Reading changes to a minibinder against a Streptomyces DUF1048 protein

The starting design is a small helical binder that lays its long first helix across the target, a DUF1048 domain-containing protein from Streptomyces. All structures and effects on binding described here are computed, not measured.

Target: MGIQDIIEGKKQWRAHTARVKALPPDYRIVYKEMQKYLFKVGPIDLPDGPLLPGIVDFFETGAAAGKGVLELIGNDVAAFCDDLIKDAPTHADVYQASLNGGPGTAVK

Starting binder: QNSSAQIRALKRSLIKLRRRAKQKAKKLKRLMRRLFARLGAEEEFKDFDEWLEQDEESEEFRRLIAAQ

A model of the two together, with the target as the first chain:
Amino acid sequence: MGIQDIIEGKKQWRAHTARVKALPPDYRIVYKEMQKYLFKVGPIDLPDGPLLPGIVDFFETGAAAGKGVLELIGNDVAAFCDDLIKDAPTHADVYQASLNGGPGTAVK
Amino acid sequence: QNSSAQIRALKRSLIKLRRRAKQKAKKLKRLMRRLFARLGAEEEFKDFDEWLEQDEESEEFRRLIAAQ
């Protein structure tokens, strides 16, 4: 990873943050809490993967349709998040696999 | 312009999300403790344990929780 990749990553993250700030207040607070949850328990490649931009796309579409955030995703934000990541490796999955595989099989 | 019922539903949903994060962090902590002990890296576990115990609240979240 070179200096150009780091600079481009920071620009992309700033653009992403600006999209989040432009969301209606109910969408914005839910997104921020979802992002914290997903960073802690979600896919190991979250920052570079498509999940967070995809959520913002979905939220923008719902807001444009005049829906409230819970009308769009349901009243159980935790269940919504878990469904989004159910098929992706998480930190816990990686650590459990390392323990099951014995010494010298830890995954990075 | 959220109604009182909508605000309560949003509050309940986000509180549940934080509760689930704590549940999953407990499982992750148990797995991490075992892995770091196997690798002889107990000091690195303290750093991860500290990260897992974080419960930062945004200003918006605090205002929502204080609302009725």
């Amino acid at each position: 990873m070179g200096i150009q990749d780091i600079i481009e990553g920071k620009k992309q993250w700033r653009a992403h943050t600006a999209r989040v700030k432009a969301l209606p207040p109910d969408y914005r607070i839910v997104y921020k809490e979802m992002q914290k949850y997903l960073f802690k328990v979600g896919p190991i490649d979250l920052p570079d993967g498509p999940l967070l931009p995809g959520i913002v796309d979905f939220f923008e579409t719902g807001a444009a349709a005049g829906k409230g955030v819970l009308e769009l995703i349901g009243n159980d934000v935790a269940a919504f998040c878990d469904d989004l990541i159910k098929d992706a490796p998480t930190h816990a999955d990686v650590y459990q696999a390392s323990l099951n595989g014995g010494p010298g099989t830890a995954v990075k | 312009q959220n109604s009182s019922a909508q605000i309560r539903a949003l509050k309940r949903s986000l509180i549940k999300l934080r509760r689930r994060a704590k549940q999953k962090a407990k499982k992750l902590k148990r797995l991490m403790r075992r892995l770091f002990a196997r690798l002889g890296a107990e000091e690195e576990f303290k750093d991860f344990d500290e990260w897992l115990e974080q419960d930062e609240e945004s200003e918006e979240f605090r205002r929502l929780i204080a609302a009725q």

Early in that helix, binder Leu10, Leu14 and Leu17 cover a patch including target Val30, Leu70 and Val77. Midway, binder Arg20 and Lys24 pair with target Asp82 beside Tyr37. Further along, binder leucines meet target Ala92, Tyr95 and Leu99. The two shorter helices reach target Lys40 and the area around Ile29.

Every change is in the binder. Each variant is compared with its parent, the best design so far, and is carried forward only if it improves on it.

Does Leu14Val + Leu52Val gain affinity?

Prediction: No, it reduces affinity. In the parent, Leu14 rests against target Ile29, Val30 and Glu33, and the backbone of Leu52 hydrogen-bonds to target Lys40. The variant has no reliable bound pose. Valine is shorter and less suited to helices, which could matter at either position.

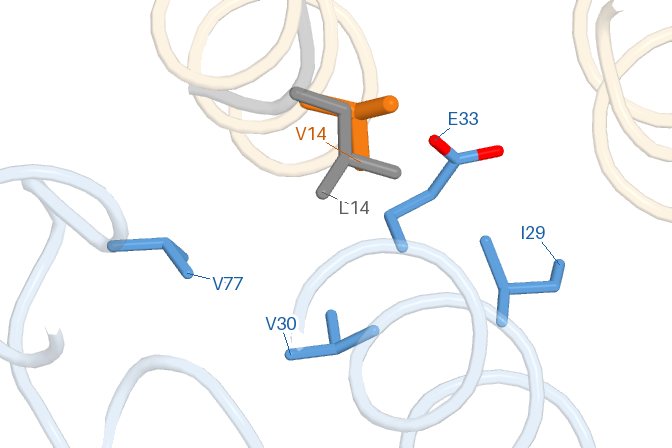
Leu14Val near target Ile29, Val30 and Glu33, with the old side chain gray, the new one orange and target residues blue. Here and below, any dashes link polar atoms that lie close in one sampled model; a bond that most other predictions lack is treated as absent in the text.

Is binding better after Arg20Ile + Leu31Ile, or not?

Prediction: Not better; about the same. Ile20 keeps target Tyr37 but gives up Ala78 and the salt bridge to Asp82. Ile31 trades target Ala92 and Leu99 for Tyr95, retaining Gln96. The bridge seems dispensable here, perhaps because binder Lys24 also pairs with that aspartate.

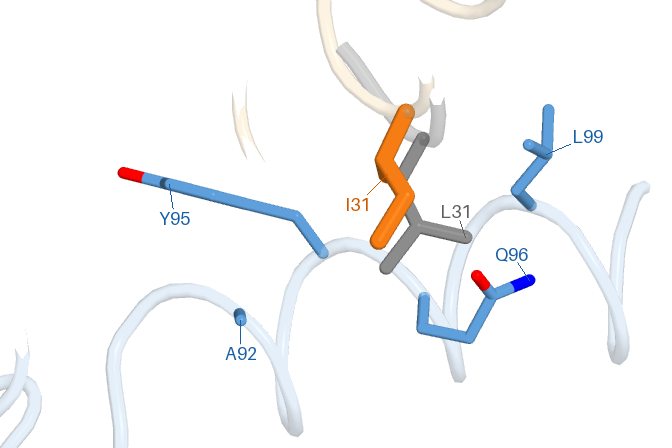
Leu31Ile beside target Ala92, Tyr95, Gln96 and Leu99.

If we introduce Arg34Tyr + Ser58Thr, should the binder improve?

Prediction: No, expect a decline. Arg34 lies against target Leu99 in the parent, while Ser58, in a loop, grazes target Lys36. The variant cannot be placed with confidence, and these light contacts do not explain why.

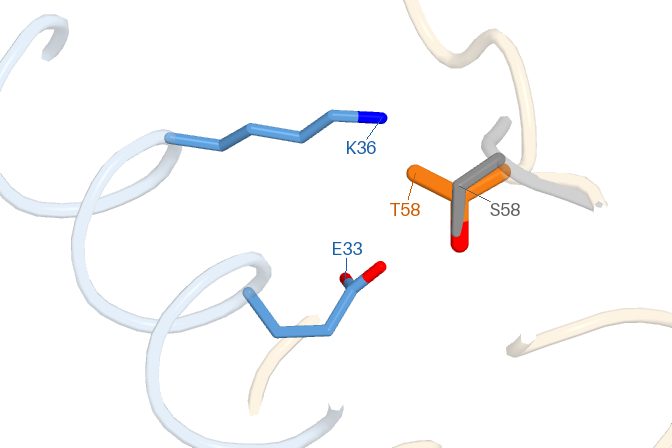
Ser58Thr near target Glu33 and Lys36.

Is Ala21Gln + Leu35Tyr a gain-of-affinity pair?

Prediction: Yes, affinity improves, and this becomes the parent. Gln21 keeps alanine's contact with target Tyr37 and also reaches Lys40. Tyr35 leaves target Leu99 for Tyr95, Ser98 and Val107, hydrogen-bonding to the Val107 backbone. Both larger side chains extend the interface, and either could account for the gain.

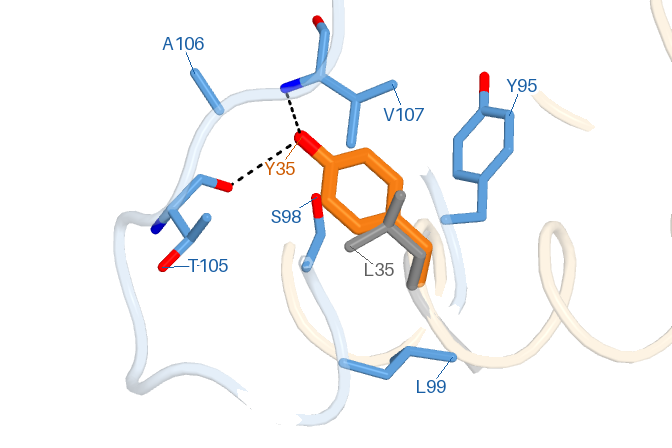
Leu35Tyr among target Tyr95, Ser98, Leu99 and Val107.

Does Arg18Phe + Ala25Gly make binding better, or not?

Prediction: Not better; far worse, with no dependable pose. Arg18 forms a salt bridge with target Glu33, despite the like charge of Lys36 nearby, and Ala25 only brushes target Val41. Phenylalanine cannot replace the bridge, and glycine may loosen the main helix.

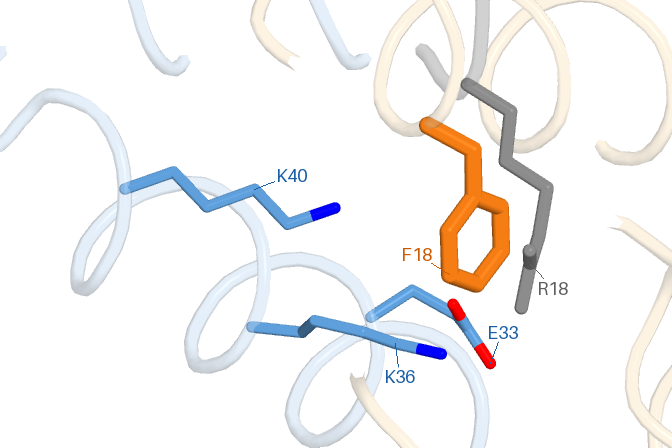
Arg18Phe near target Glu33, Lys36 and Lys40.

Should we expect improvement from Leu31Phe + Arg38His?

Prediction: No, expect weaker binding. Phe31 keeps target Ala92 but swaps Gln96 and Leu99 for Tyr95. His38 loses arginine's hydrogen bonds to the backbone of target Ser98 and Leu99. Binder Leu28 also parts from target His91 and Tyr95, so the bulky ring may disturb the neighboring fit.

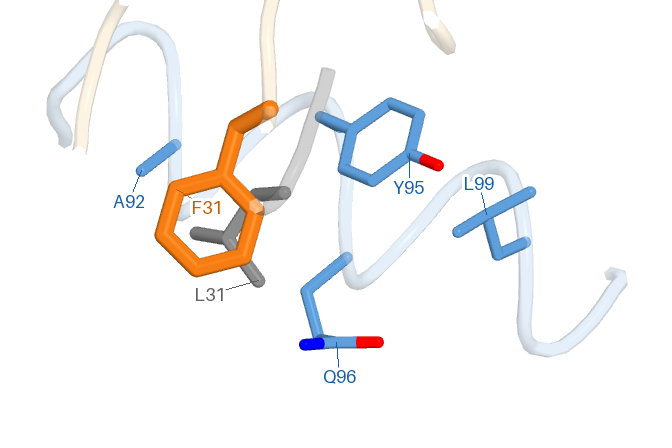
Leu31Phe beside target Ala92, Tyr95, Gln96 and Leu99.

Does Lys24Leu + Ser58Arg raise affinity?

Prediction: No, affinity falls sharply, and no convincing pose emerges. Lys24 hydrogen-bonds to target Tyr37, touches Val41 and pairs with Asp82; leucine can make neither polar link. Ser58 only skims target Glu33 and Lys36, but arginine there would bring positive charge near that lysine and may share the blame.

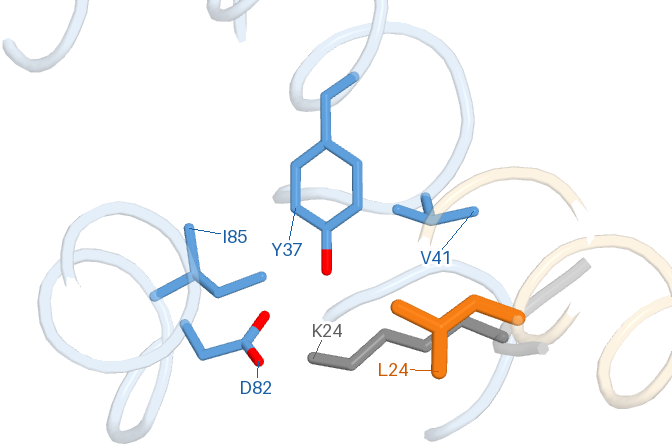
Lys24Leu near target Tyr37, Val41 and Asp82.

Is binding better with Met32Ala + Phe36Tyr, or not?

Prediction: Better, yes, and both changes are carried forward. Ala32 still touches target Tyr95, as methionine did. Phe36 hardly reaches that ring, whereas Tyr36 sits against it and makes a hydrogen bond. The added hydroxyl may help, and the smaller alanine may give it room.

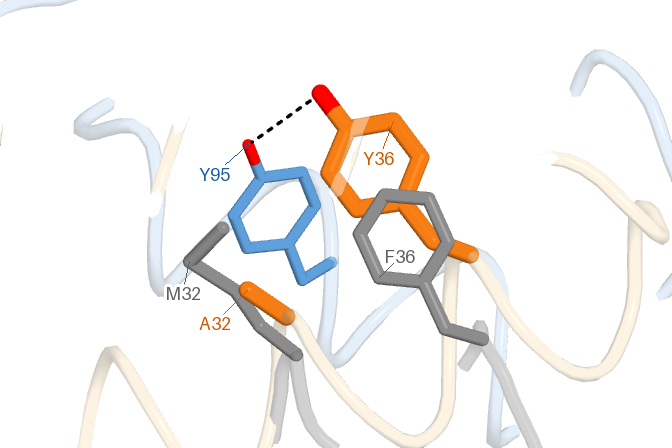
Met32Ala + Phe36Tyr around target Tyr95.

If we introduce Arg38Leu, should we expect a better binder?

Prediction: No, expect no meaningful change. Arginine's hydrogen bonds to the backbone of target Ser98 and Leu99 give way to a leucine contact with target Pro103. Either the nonpolar contact compensates or those bonds contribute little.

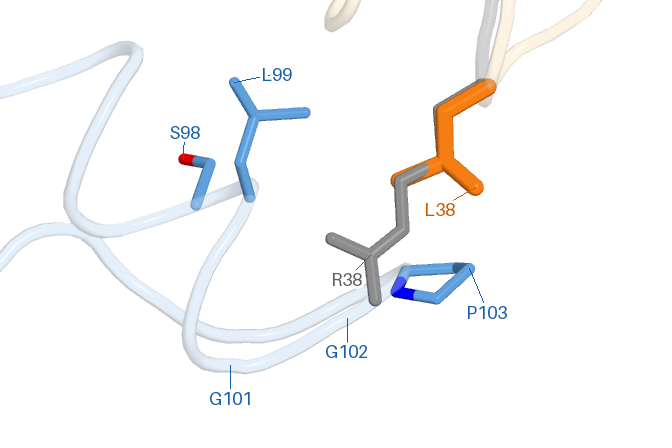
Arg38Leu near target Ser98, Leu99 and Pro103.

Is Leu14Gln + Lys16Arg an affinity gain?

Prediction: No, it greatly reduces affinity and leaves the pose uncertain. Arginine could in principle keep Lys16's salt bridge to target Asp76. Gln14 is the likelier cause, since it puts a polar amide where leucine covers target Ile29 and Val30, though neither change is tried alone.

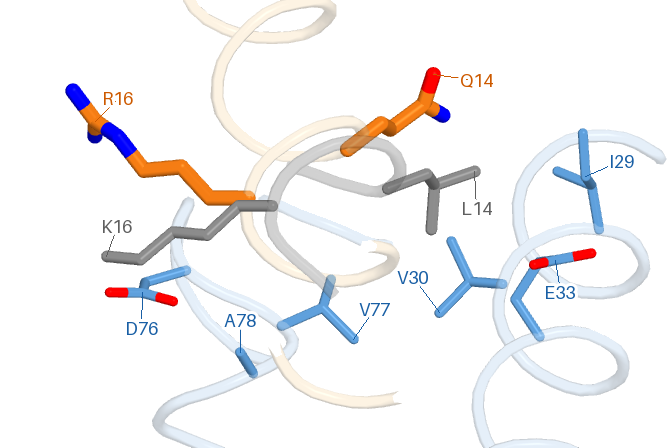
Leu14Gln + Lys16Arg, laid onto the parent's pose, near target Ile29, Val30 and Asp76.

After Leu17Ala + Arg34Asn, is binding better or not?

Prediction: Not better; much worse, with no trustworthy pose. Leu17 nestles among target Glu33, Tyr37, Val77 and Ala78, where alanine would probably leave a hollow. Asparagine may also be too short to keep Arg34's contact with target Leu99.

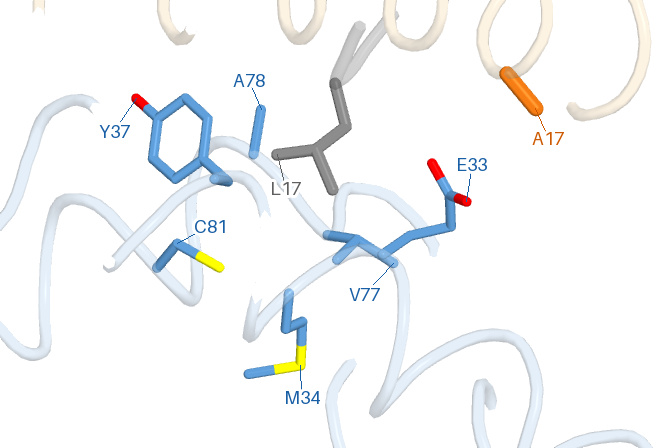
Leu17Ala, laid onto the parent's pose, among target Glu33, Tyr37, Val77 and Ala78.

Would Leu17Ile + Phe61Asp improve the binder?

Prediction: No, expect a steep decline. Ile17 keeps leucine's contacts and adds target Met34. Asp61 abandons phenylalanine's contacts with target Ile29 and Glu33 and pairs with Lys32, while binder Glu60 loses both Lys32 and Ile29. Uncovering Ile29 seems the more plausible cause, although isoleucine may also strain the helix.

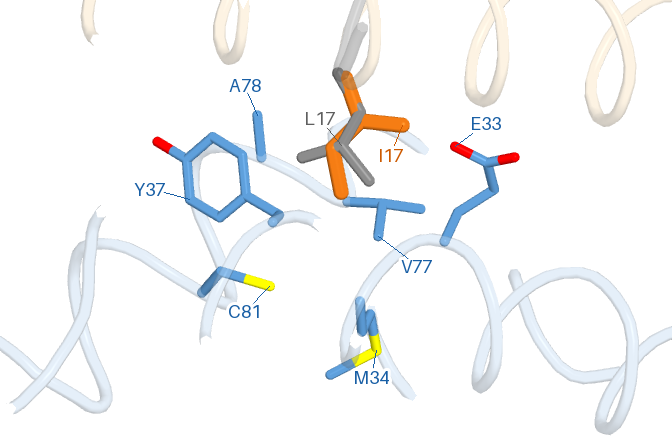
Leu17Ile among target Glu33, Met34, Tyr37 and Val77.

Is Ser58Glu a gain-of-affinity substitution?

Prediction: No, it lowers affinity. Serine just grazes target Glu33, and glutamate finds no lasting partner. Binder Glu56 loses its backbone hydrogen bond to target Lys36, and binder Glu60 loses target Arg28 and Ile29. The larger, charged side chain may shift this already acidic loop.

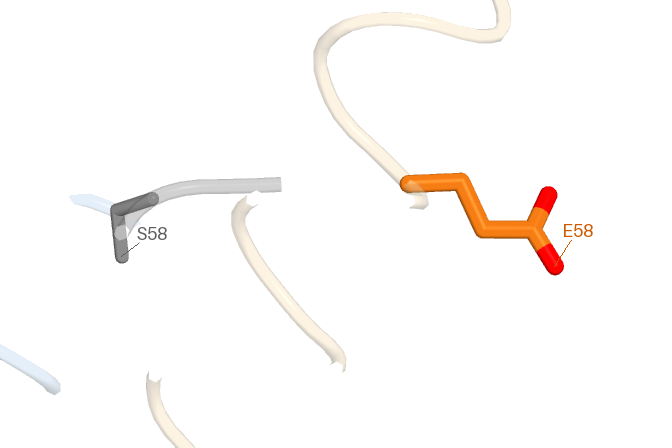
Ser58Glu, with the parent laid onto the variant's pose and no target residue close enough to draw.

Is binding better after Ala32Glu, or not?

Prediction: Not better. It is worse. Glu32 still touches target Tyr95, but binder Tyr36 loses its hydrogen bond to that residue, and smaller contacts shift elsewhere. A carboxylate seems to interfere with the tyrosine pairing.

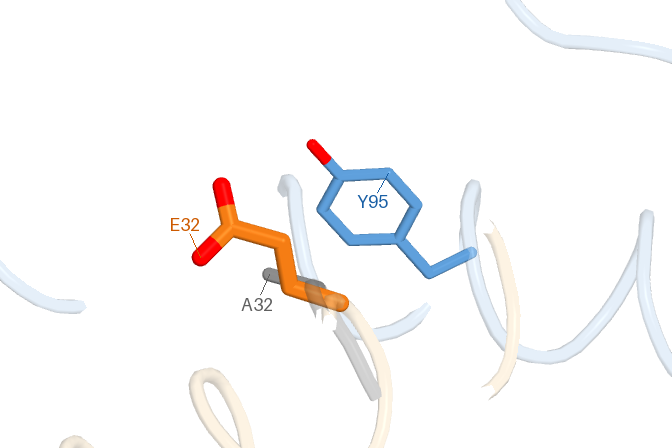
Ala32Glu beside target Tyr95.

If we introduce Gln54Met + Glu56His, should we expect improvement?

Prediction: No, expect a decline. Both loop positions keep their backbone hydrogen bonds, to target Lys40 and Lys36 respectively, though binder Trp51 loses its own to Lys40. Removing a negative charge near these lysines may contribute, but the contacts do not settle it.

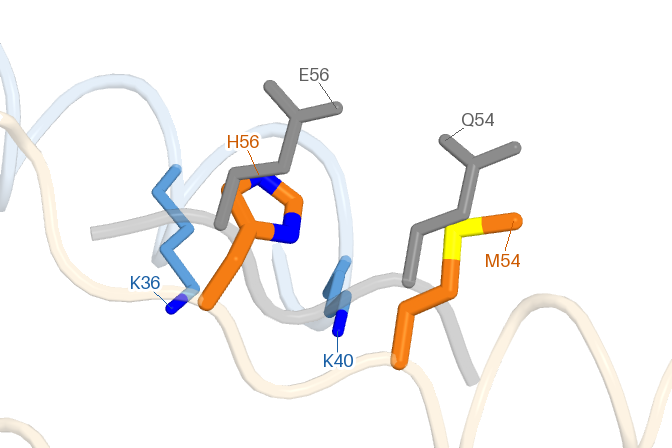
Gln54Met + Glu56His near target Lys36 and Lys40.

Does Ile65Met gain affinity?

Prediction: Yes, affinity improves, giving a new parent. Neither side chain at this third-helix position touches the target consistently, though binder Glu60 now rests against target Arg28. Methionine may help the helix settle, but direct contacts do not explain the gain.

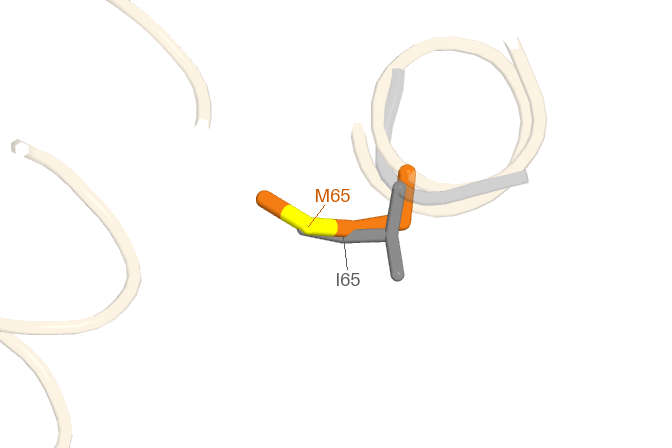
Ile65Met, with no target residue close enough to draw.

Is binding better after Tyr35His + Gln54Asp, or not?

Prediction: Not better; essentially unchanged. His35 keeps target Tyr95, reaches Val107 and hydrogen-bonds to Ser98, which tyrosine simply touches. Asp54 makes a backbone hydrogen bond to target Lys40, which glutamine scarcely contacts in this parent. A smaller polar ring appears acceptable at position 35.

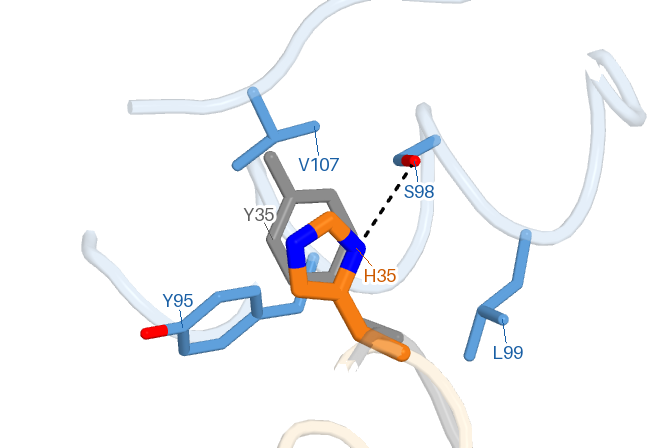
Tyr35His beside target Tyr95, Ser98 and Val107.

The best design overall carries Ala21Gln + Met32Ala + Leu35Tyr + Phe36Tyr + Ile65Met. It is predicted to bind far better than the start, with a confidently modelled interface.

Final binder: QNSSAQIRALKRSLIKLRRRQKQKAKKLKRLARRYYARLGAEEEFKDFDEWLEQDEESEEFRRLMAAQ

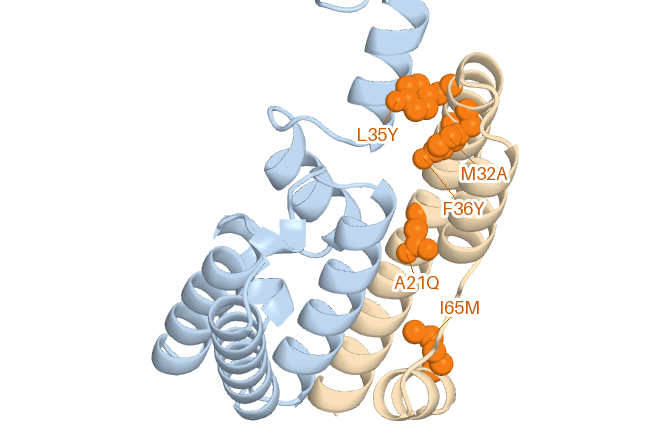
The final complex, with the target pale blue, the binder pale orange and side chains that differ from the start as orange spheres.

What does this target want from a binder? The predictions favor a long helix with substantial nonpolar side chains at 14 and 17, supported by Phe61 on the third helix, over the surface around target Ile29, Glu33 and Val77. They favor keeping binder Arg18 opposite target Glu33, and binder Lys24 by target Tyr37 and Asp82, with Gln21 alongside. Around target Tyr95, they favor aliphatic residues at 28 and 31, alanine at 32, a polar ring at 35 and tyrosine at 36. Methionine is preferred at 65, while 20 and 38 look more forgiving.

The predictions argue against acids at 32 and 58. Since the other losses come from paired changes, they argue more tentatively against smaller or polar residues at 14, alanine at 17, aspartate at 61, glycine at 25, a bulky ring at 31, and replacing the positive charges at 18, 24 and 34.